The target is a nuclear transport factor 2 family protein from Nocardia: MRFSKTPAIAMLALIALITASCARNNADGAPQLSDHDQIAALVPRLGTALDERNIDQLRVICTDDITVETPGGRSVGHDAVIAQANRIHTSGQQTQHVLTDIVVDLQRDRAEVRANSTATFVLANSSTTPATPLFRVGEIYRFRAARTDHGWRLSRVASTPVWGEGTLPPTITRR

The starting design is a minibinder of 71 residues: MSRFRLSSSDASLVLYVAGGYHPADPEAQEELDRLAARARDNESALEALIDFFEEHGLDGAAEFLREIRRR

Here is the predicted structure of the unmutated complex.
């Protein structure tokens, strides 16, 4: 029994043609993302920065004058926002943010964005499986985005918790 | 049954907000923990928790807890 190479070659050629067509839509050598898609991508980038404790990424995801209003507190500006995120996302905790249902209302150089978030908190016991969730919170996030010299960035983040389940893991003061 | 009791979800959200604040003063930490633990079944404890957050300059948290109370 022998697998024909002809179908595999034809399939690879079709994939290459589709990829080449997408590349031709790139007029400026930049990624082929529309403004809508660039703005929407900021939302999971925020969640990833928090979950991977890459908090300095907030300096490139957010504007200099970012305002944040969440259950963790209220902050204005990069340094304050990073300090707030570090107080919540300690080395003793692991989080997973699932951000979905992203709706972008684009108006030239500004956008209003909403998303659903489920954040799961576990003790940081090194990615051994299975980790047991200690706390979950469902939230509605609302964002403002602005076009800057460095691309689209978040200028406002607000969240409204909808539901909670479980017990929040210990803070850094408890080690 | 008392006339005041937060839902399980709302009680969890109160604990979520309380868990986000880390006062340096151990007596403040004990007061926060006591008020948050009692807030499910005790409206005066929830009111005191709201006042606690305002007193510590956390007006956003206080306003969120007022919205929980209104539910």
């Amino acid at each position: 029994m022998r697998f024909s190479k002809t179908p595999a070659i034809a399939m690879l050629a079709l994939i290459a043609l589709i990829t080449a067509s997408c590349a031709r839509n790139n007029a400026d050598g930049a990624p082929q993302l529309s403004d809508h898609d660039q703005i929407a991508a900021l939302v999971p980038r925020l969640g990833t920065a928090l979950d991977e404790r890459n908090i300095d990424q907030l300096r490139v995801i957010c504007t200099d004058d970012i305002t944040v209003e969440t259950p963790g507190g209220r902050s204005v500006g990069h340094d304050a926002v990073i300090a707030q995120a570090n107080r919540i996302h300690t080395s003793g905790q692991q989080t997973q943010h699932v951000l979905t249902d992203i709706v972008v209302d684009l108006q030239r150089d500004r956008a209003e964005v909403r998303a659903n978030s489920t954040a799961t908190f576990v003790l940081a016991n090194s990615s051994t499986t299975p980790a047991t969730p200690l706390f979950r919170v469902g939230e509605i996030y609302r964002f403002r985005a602005a076009r800057t010299d460095h691309g689209w960035r978040l200028s406002r983040v607000a969240s409204t918790p909808v539901w909670g389940e479980g017990t929040l893991p210990p803070t850094i003061t408890r080690r | 049954m008392s006339r005041f009791r937060l839902s399980s979800s709302d009680a969890s959200l109160v604990l979520y907000v309380a868990g986000g604040y880390h006062p340096a003063d151990p007596e403040a930490q004990e007061e926060l923990d006591r008020l948050a633990a009692r807030a499910r079944d005790n409206e005066s404890a929830l009111e005191a928790l709201i006042d606690f957050f305002e007193e510590h300059g956390l007006d956003g948290a206080a306003e969120f807890l007022r919205e929980i109370r209104r539910r």

The site is built mainly from the target's strands and neighbouring loops. On helix 1 of the binder, S9, S12 and L13 gather around target G164, Y16 lies against a largely hydrophobic patch, and V17 meets target P71. From helix 4, binder F64 reaches target P161. All the structures and binding effects described here are computed predictions, not measurements.

The first mutant combines Y16D and H22N, and it is predicted to bind far worse than the starting design. Binder Y16 rests against target F121, F135, V137, P161 and L168 and hydrogen-bonds to E139, whereas binder H22, in a loop, only grazes the target. The mutant cannot be placed reliably. Putting a short, charged aspartate in that hydrophobic patch is the likely cause, although the two replacements are not separated.

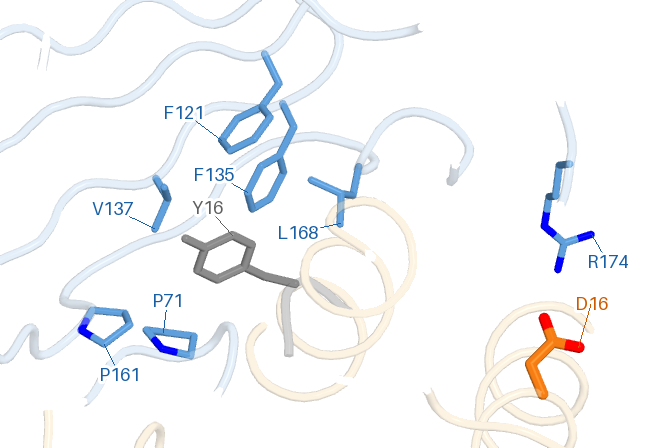
Y16D beside target F121, F135, V137, P161 and L168, with the old side chain gray, the new one orange and target residues blue. The close-ups each come from a single predicted structure, whose polar contacts are dashed; the text goes by what most predictions agree on, which may be fewer bonds.

L13K, made alone, gives a poorer predicted binder. The leucine lies against target W163 and G164, and with lysine there no dependable binding mode emerges. This suggests that the strand surface prefers a nonpolar partner to a charge that must give up water.

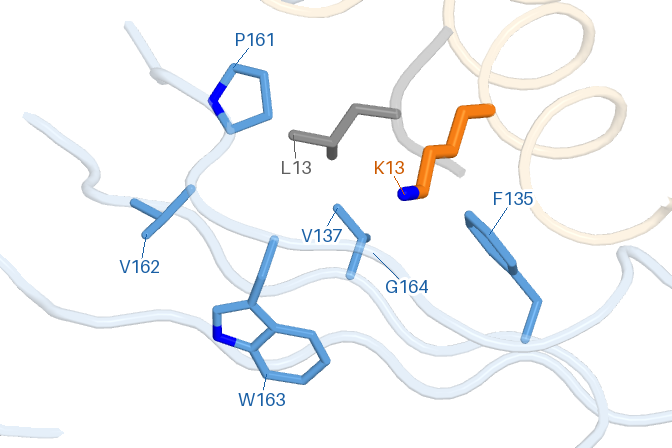
L13K near target P161, W163 and G164.

Pairing L13E with Y16H brings a large predicted loss. The binder's position becomes uncertain, so only the old contacts offer guidance. Glutamate would bring a charge to target W163, and histidine would probably cover less of target F135, V137 and L168 than tyrosine does. Either or both could be responsible.

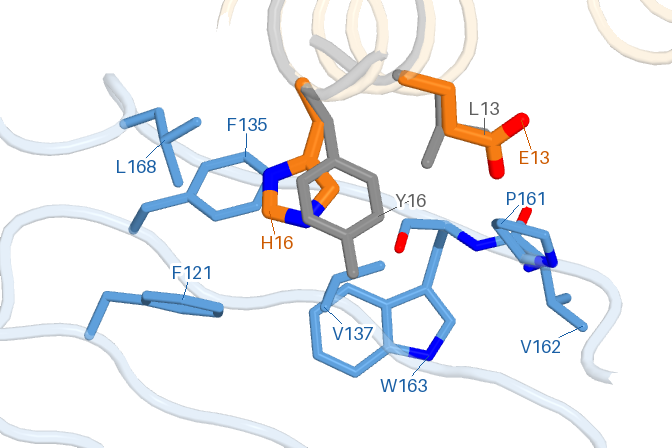
L13E and Y16H with target F135, V137, P161, W163 and L168.

S12T with D33P is predicted to destabilize the complex greatly. Binder S12 sits against target F135 and G164, while binder D33, in helix 2, has no lasting contact. No convincing arrangement is found for the mutant. Threonine's extra methyl group might crowd the interface, or proline, which cannot donate a backbone hydrogen bond, might disrupt helix 2.

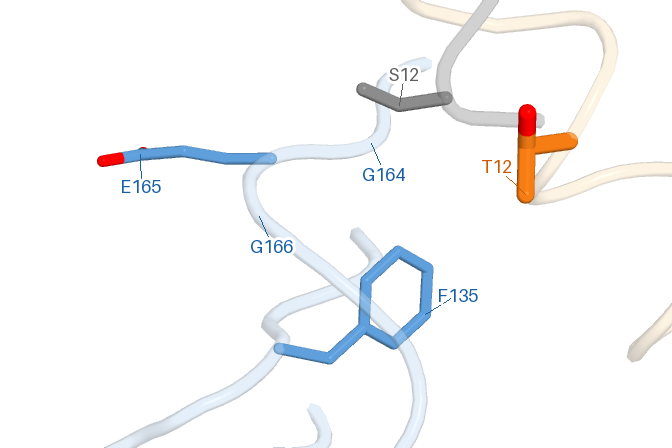
S12T beside target F135, G164, E165 and G166.

The mutant carrying Y16K and F64Y is a much poorer predicted binder. Both original rings touch target P161, and the new side chains cannot be located with confidence. Losing the aromatic face at position 16 seems more serious than adding a hydroxyl at position 64, but that is an inference from chemistry.

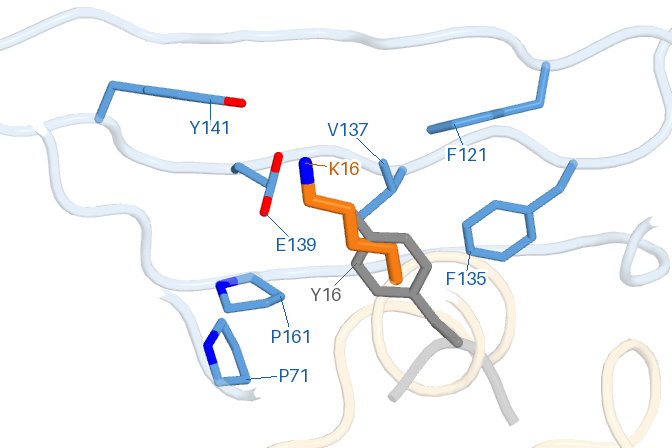
Y16K among target F121, F135, V137, E139 and P161.

Y16I together with R71E is expected to hurt badly. Binder R71, at the chain's end, only skims target V162, so suspicion again falls on position 16. The mutant has no trustworthy docked structure, but hydrophobicity alone may be insufficient: isoleucine has neither tyrosine's broad ring nor a hydroxyl for target E139.

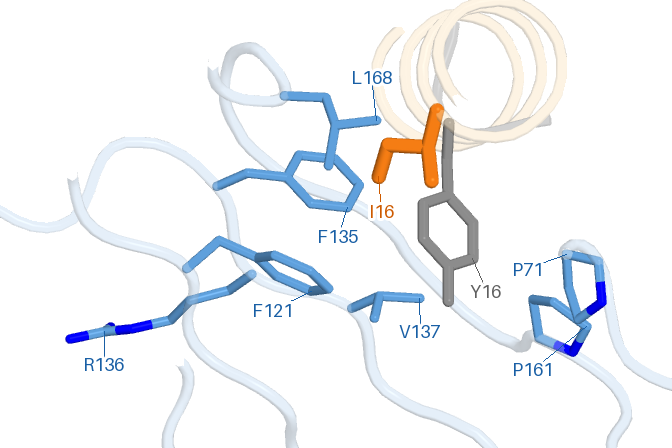
Y16I with target F121, F135, V137, P161 and L168.

Combining L13I and D33K produces a large predicted loss, and the starting design remains the running best. Isoleucine branches closer to the backbone than leucine and might fit differently against target W163 and G164. D33K reverses a charge away from the interface. With the binder's placement unresolved, the contacts cannot tell which matters.

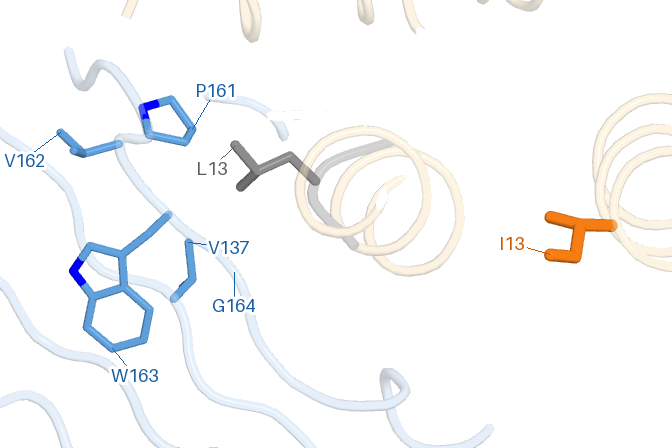
L13I near target V137, P161, W163 and G164.

H22E with A24E is predicted to bind better, and both loop replacements enter the running best. Where histidine merely brushes target R87 and T173, binder E22 forms a salt bridge with R87, on a target helix. Position 24 has no regular partner before or after. The charge pair is a plausible source of the gain, though A24E may contribute.

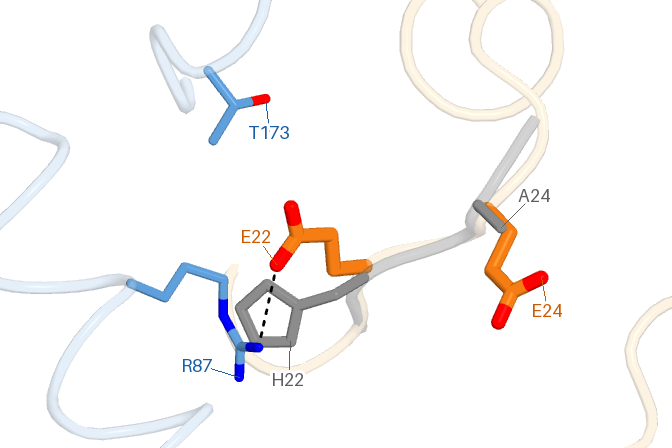
H22E and A24E with target R87 and T173.

E30Q and F64W together leave predicted binding about the same and are not kept. Position 30, in helix 2, stays clear of the target. Binder F64 touches target P71 and P161 in the running best; tryptophan keeps P161 and hydrogen-bonds to its backbone, but leaves P71. Binder L13 also reaches target P161. These exchanges may simply balance.

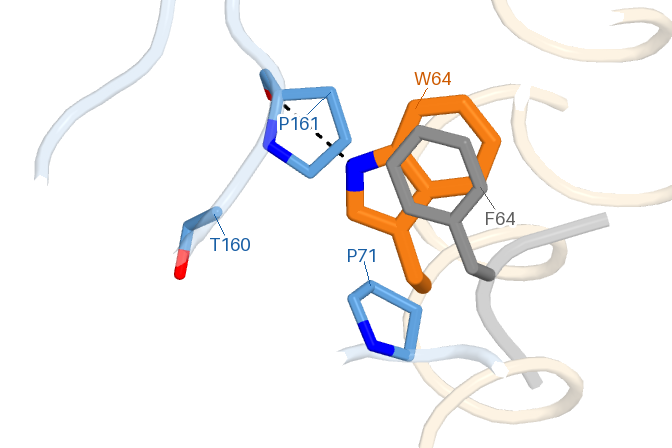
F64W beside target P71, T160 and P161.

The pair G19S and G60V is predicted to stabilize the complex, making this mutant the running best. In helix 4, valine settles against target P71, which glycine scarcely reaches. In helix 1, position 19 trades a faint contact with target R87 for equally faint ones with L168, T173 and R174, and the backbone of binder A18 gains a hydrogen bond to target R174. Covering the proline ring may help, as may replacing flexible glycines in helices.

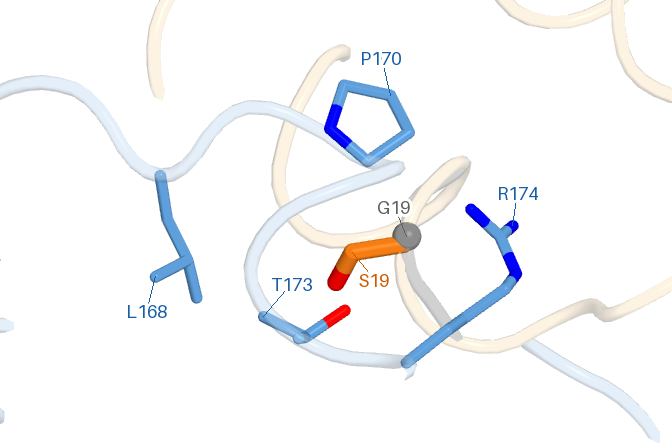
G19S near target L168, P170, T173 and R174.

E22A on its own is a predicted loss, so glutamate stays. The contacts do not explain this: in the current running best, binder E22 has no persistent partner, while alanine does touch target R87. A longer-range attraction between glutamate and arginine might count even without a steady salt bridge.

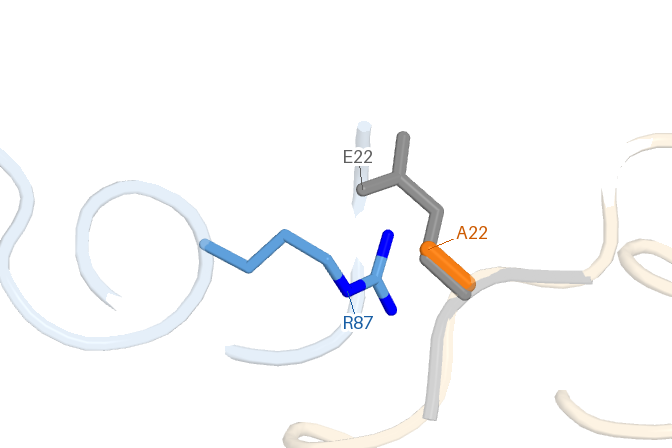
E22A beside target R87.

L13I returns, now with E22R, and predicted binding is essentially unchanged; neither is adopted. Isoleucine keeps target W163 and exchanges G164 for P161, while arginine just brushes target I172. Binder F64 gains target T160, but binder A18 and V60 lose their contacts with target R174 and P71. Isoleucine can thus be accommodated, hinting that its earlier loss involves D33K or the different background. Nor is glutamate at 22 indispensable in every combination.

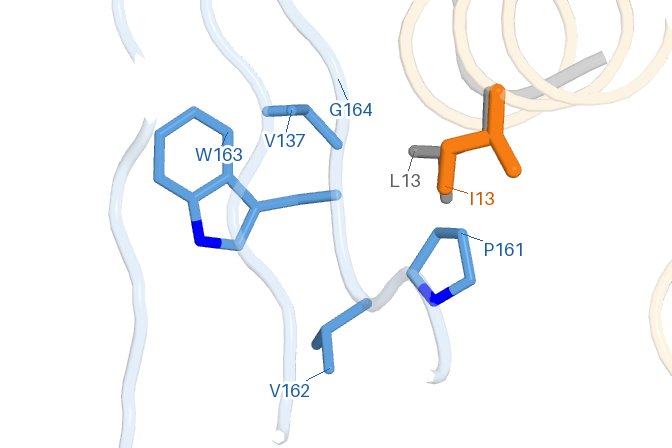
L13I with target P161, V162, W163 and G164.

S12L with V17L is predicted to bind worse and is set aside. Serine touches target G164 and hydrogen-bonds to the backbone of G166; leucine gives up that bond and spreads over target F135, G164, E165 and L168. Position 17 meets target P71 either way. The binder shifts, bringing its S19 against target I172 and costing its Y16 the packing against target E139. The added bulk may displace helix 1 from a better fit.

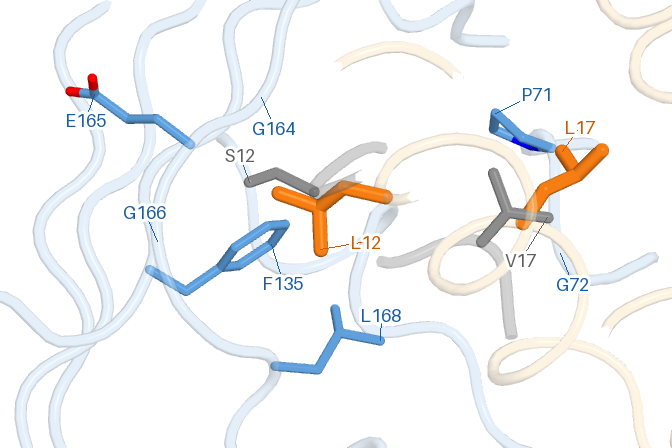
S12L and V17L with target P71, F135, G164, G166 and L168.

Making S19R and E22F together has little net effect on predicted binding, and the running best stands. Unlike the loosely engaged serine, arginine lies along target L168 and hydrogen-bonds to Q93 and the P169 backbone. Phenylalanine covers target R87 and I88. As the binder moves, its G20 backbone bonds to target Q84 and its A18 loses target R174. A richer set of contacts need not improve the prediction.

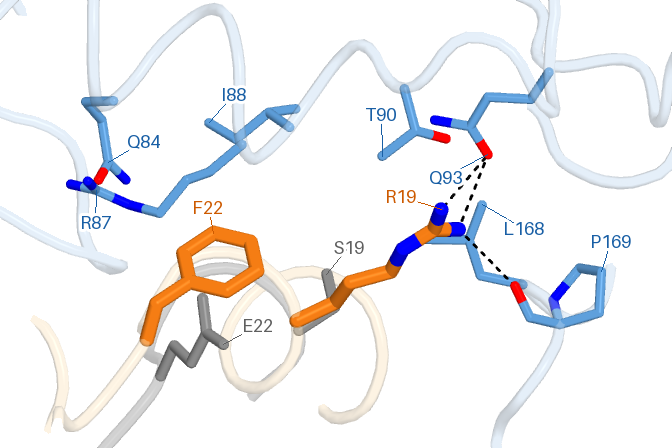
S19R and E22F among target R87, I88, Q93, L168 and P169.

The single replacement G20Q yields a predicted gain and is carried forward. Glycine, at the end of helix 1, hardly reaches target G72, whereas glutamine rests against it and hydrogen-bonds to its backbone. Binder A18 and Q29 lose their contacts with target R174. An amide suits the exposed backbone of a loop, and this attachment apparently outweighs those losses.

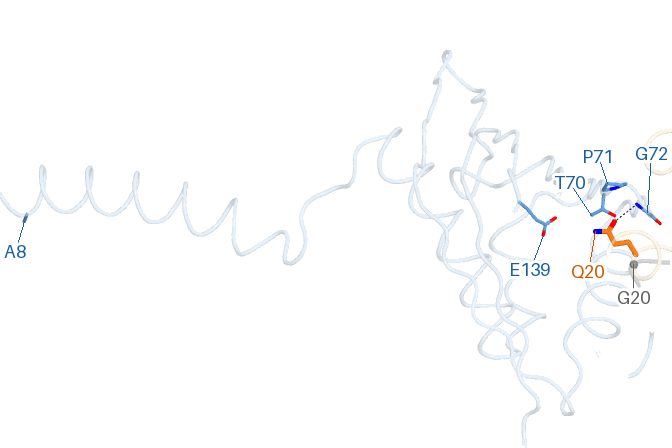
G20Q near target T70, P71 and G72.

E31R with L58V is expected to hurt, and both are dropped. Position 31, in helix 2, remains off the interface. Binder L58, in a loop, skims target P71 through G73, and valine sits more firmly on G73. Binder Y16, Q20 and E22 gain packing, but Q20 loses its hydrogen bond to target G72, and binder S12 and L13 lose packing on target G164 and P161, respectively. That trade may be unfavourable.

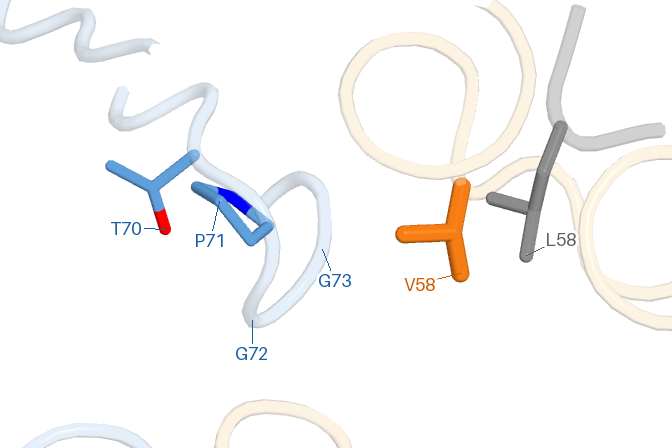
L58V beside target T70, P71, G72 and G73.

The mutant with L13V and L58R is predicted to bind about as well as the running best, which it does not replace. Valine retains target P161 and W163 but not G164, and arginine only grazes target G72. Binder L15 and F64 gain contacts with target T167 and P71, and binder Q20 hydrogen-bonds to target T70, perhaps compensating for the smaller side chain at 13.

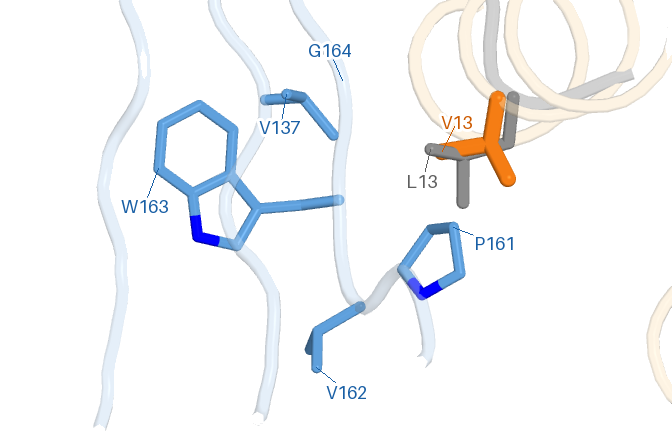
L13V near target V137, P161, W163 and G164.

The best design overall carries G19S, G20Q, H22E, A24E and G60V. It is predicted to bind far better than the starting design, and its interface is modelled with confidence.

Its sequence is: MSRFRLSSSDASLVLYVASQYEPEDPEAQEELDRLAARARDNESALEALIDFFEEHGLDVAAEFLREIRRR

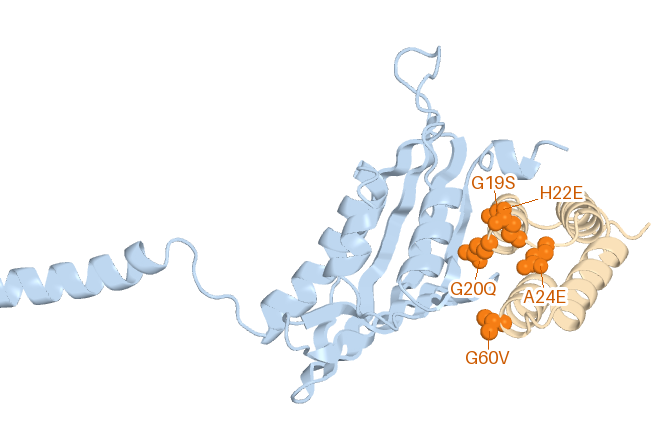
The whole final complex, with the target pale blue, the binder pale orange and side chains that differ from the start as orange spheres.

Against this target, the predictions favor a binder helix laid across the strands and anchored by Y16, whose ring meets target F135, V137, P161 and L168 while its hydroxyl can bond to E139. Position 13 suits an aliphatic side chain against target P161 and W163: leucine, or in some combinations isoleucine or valine. Small, polar serines at 9 and 12 bond to the target backbone at G164 and G166.

Around this core, the predictions favor nonpolar cover for target P71 from binder V17, V60 and A61, and an aromatic ring at 64 against target P161. They also favor glutamine at 20 for the backbone of target G72, and glutamate over alanine at 22, where the final model shows a salt bridge to target R87. They argue against a charge at 13, against enlarging 12 and 17 together, and against proline within helix 2, though that was not tested alone. Above all they favor keeping Y16: every mutant lacking it, each with a second replacement as well, suffers a large predicted loss.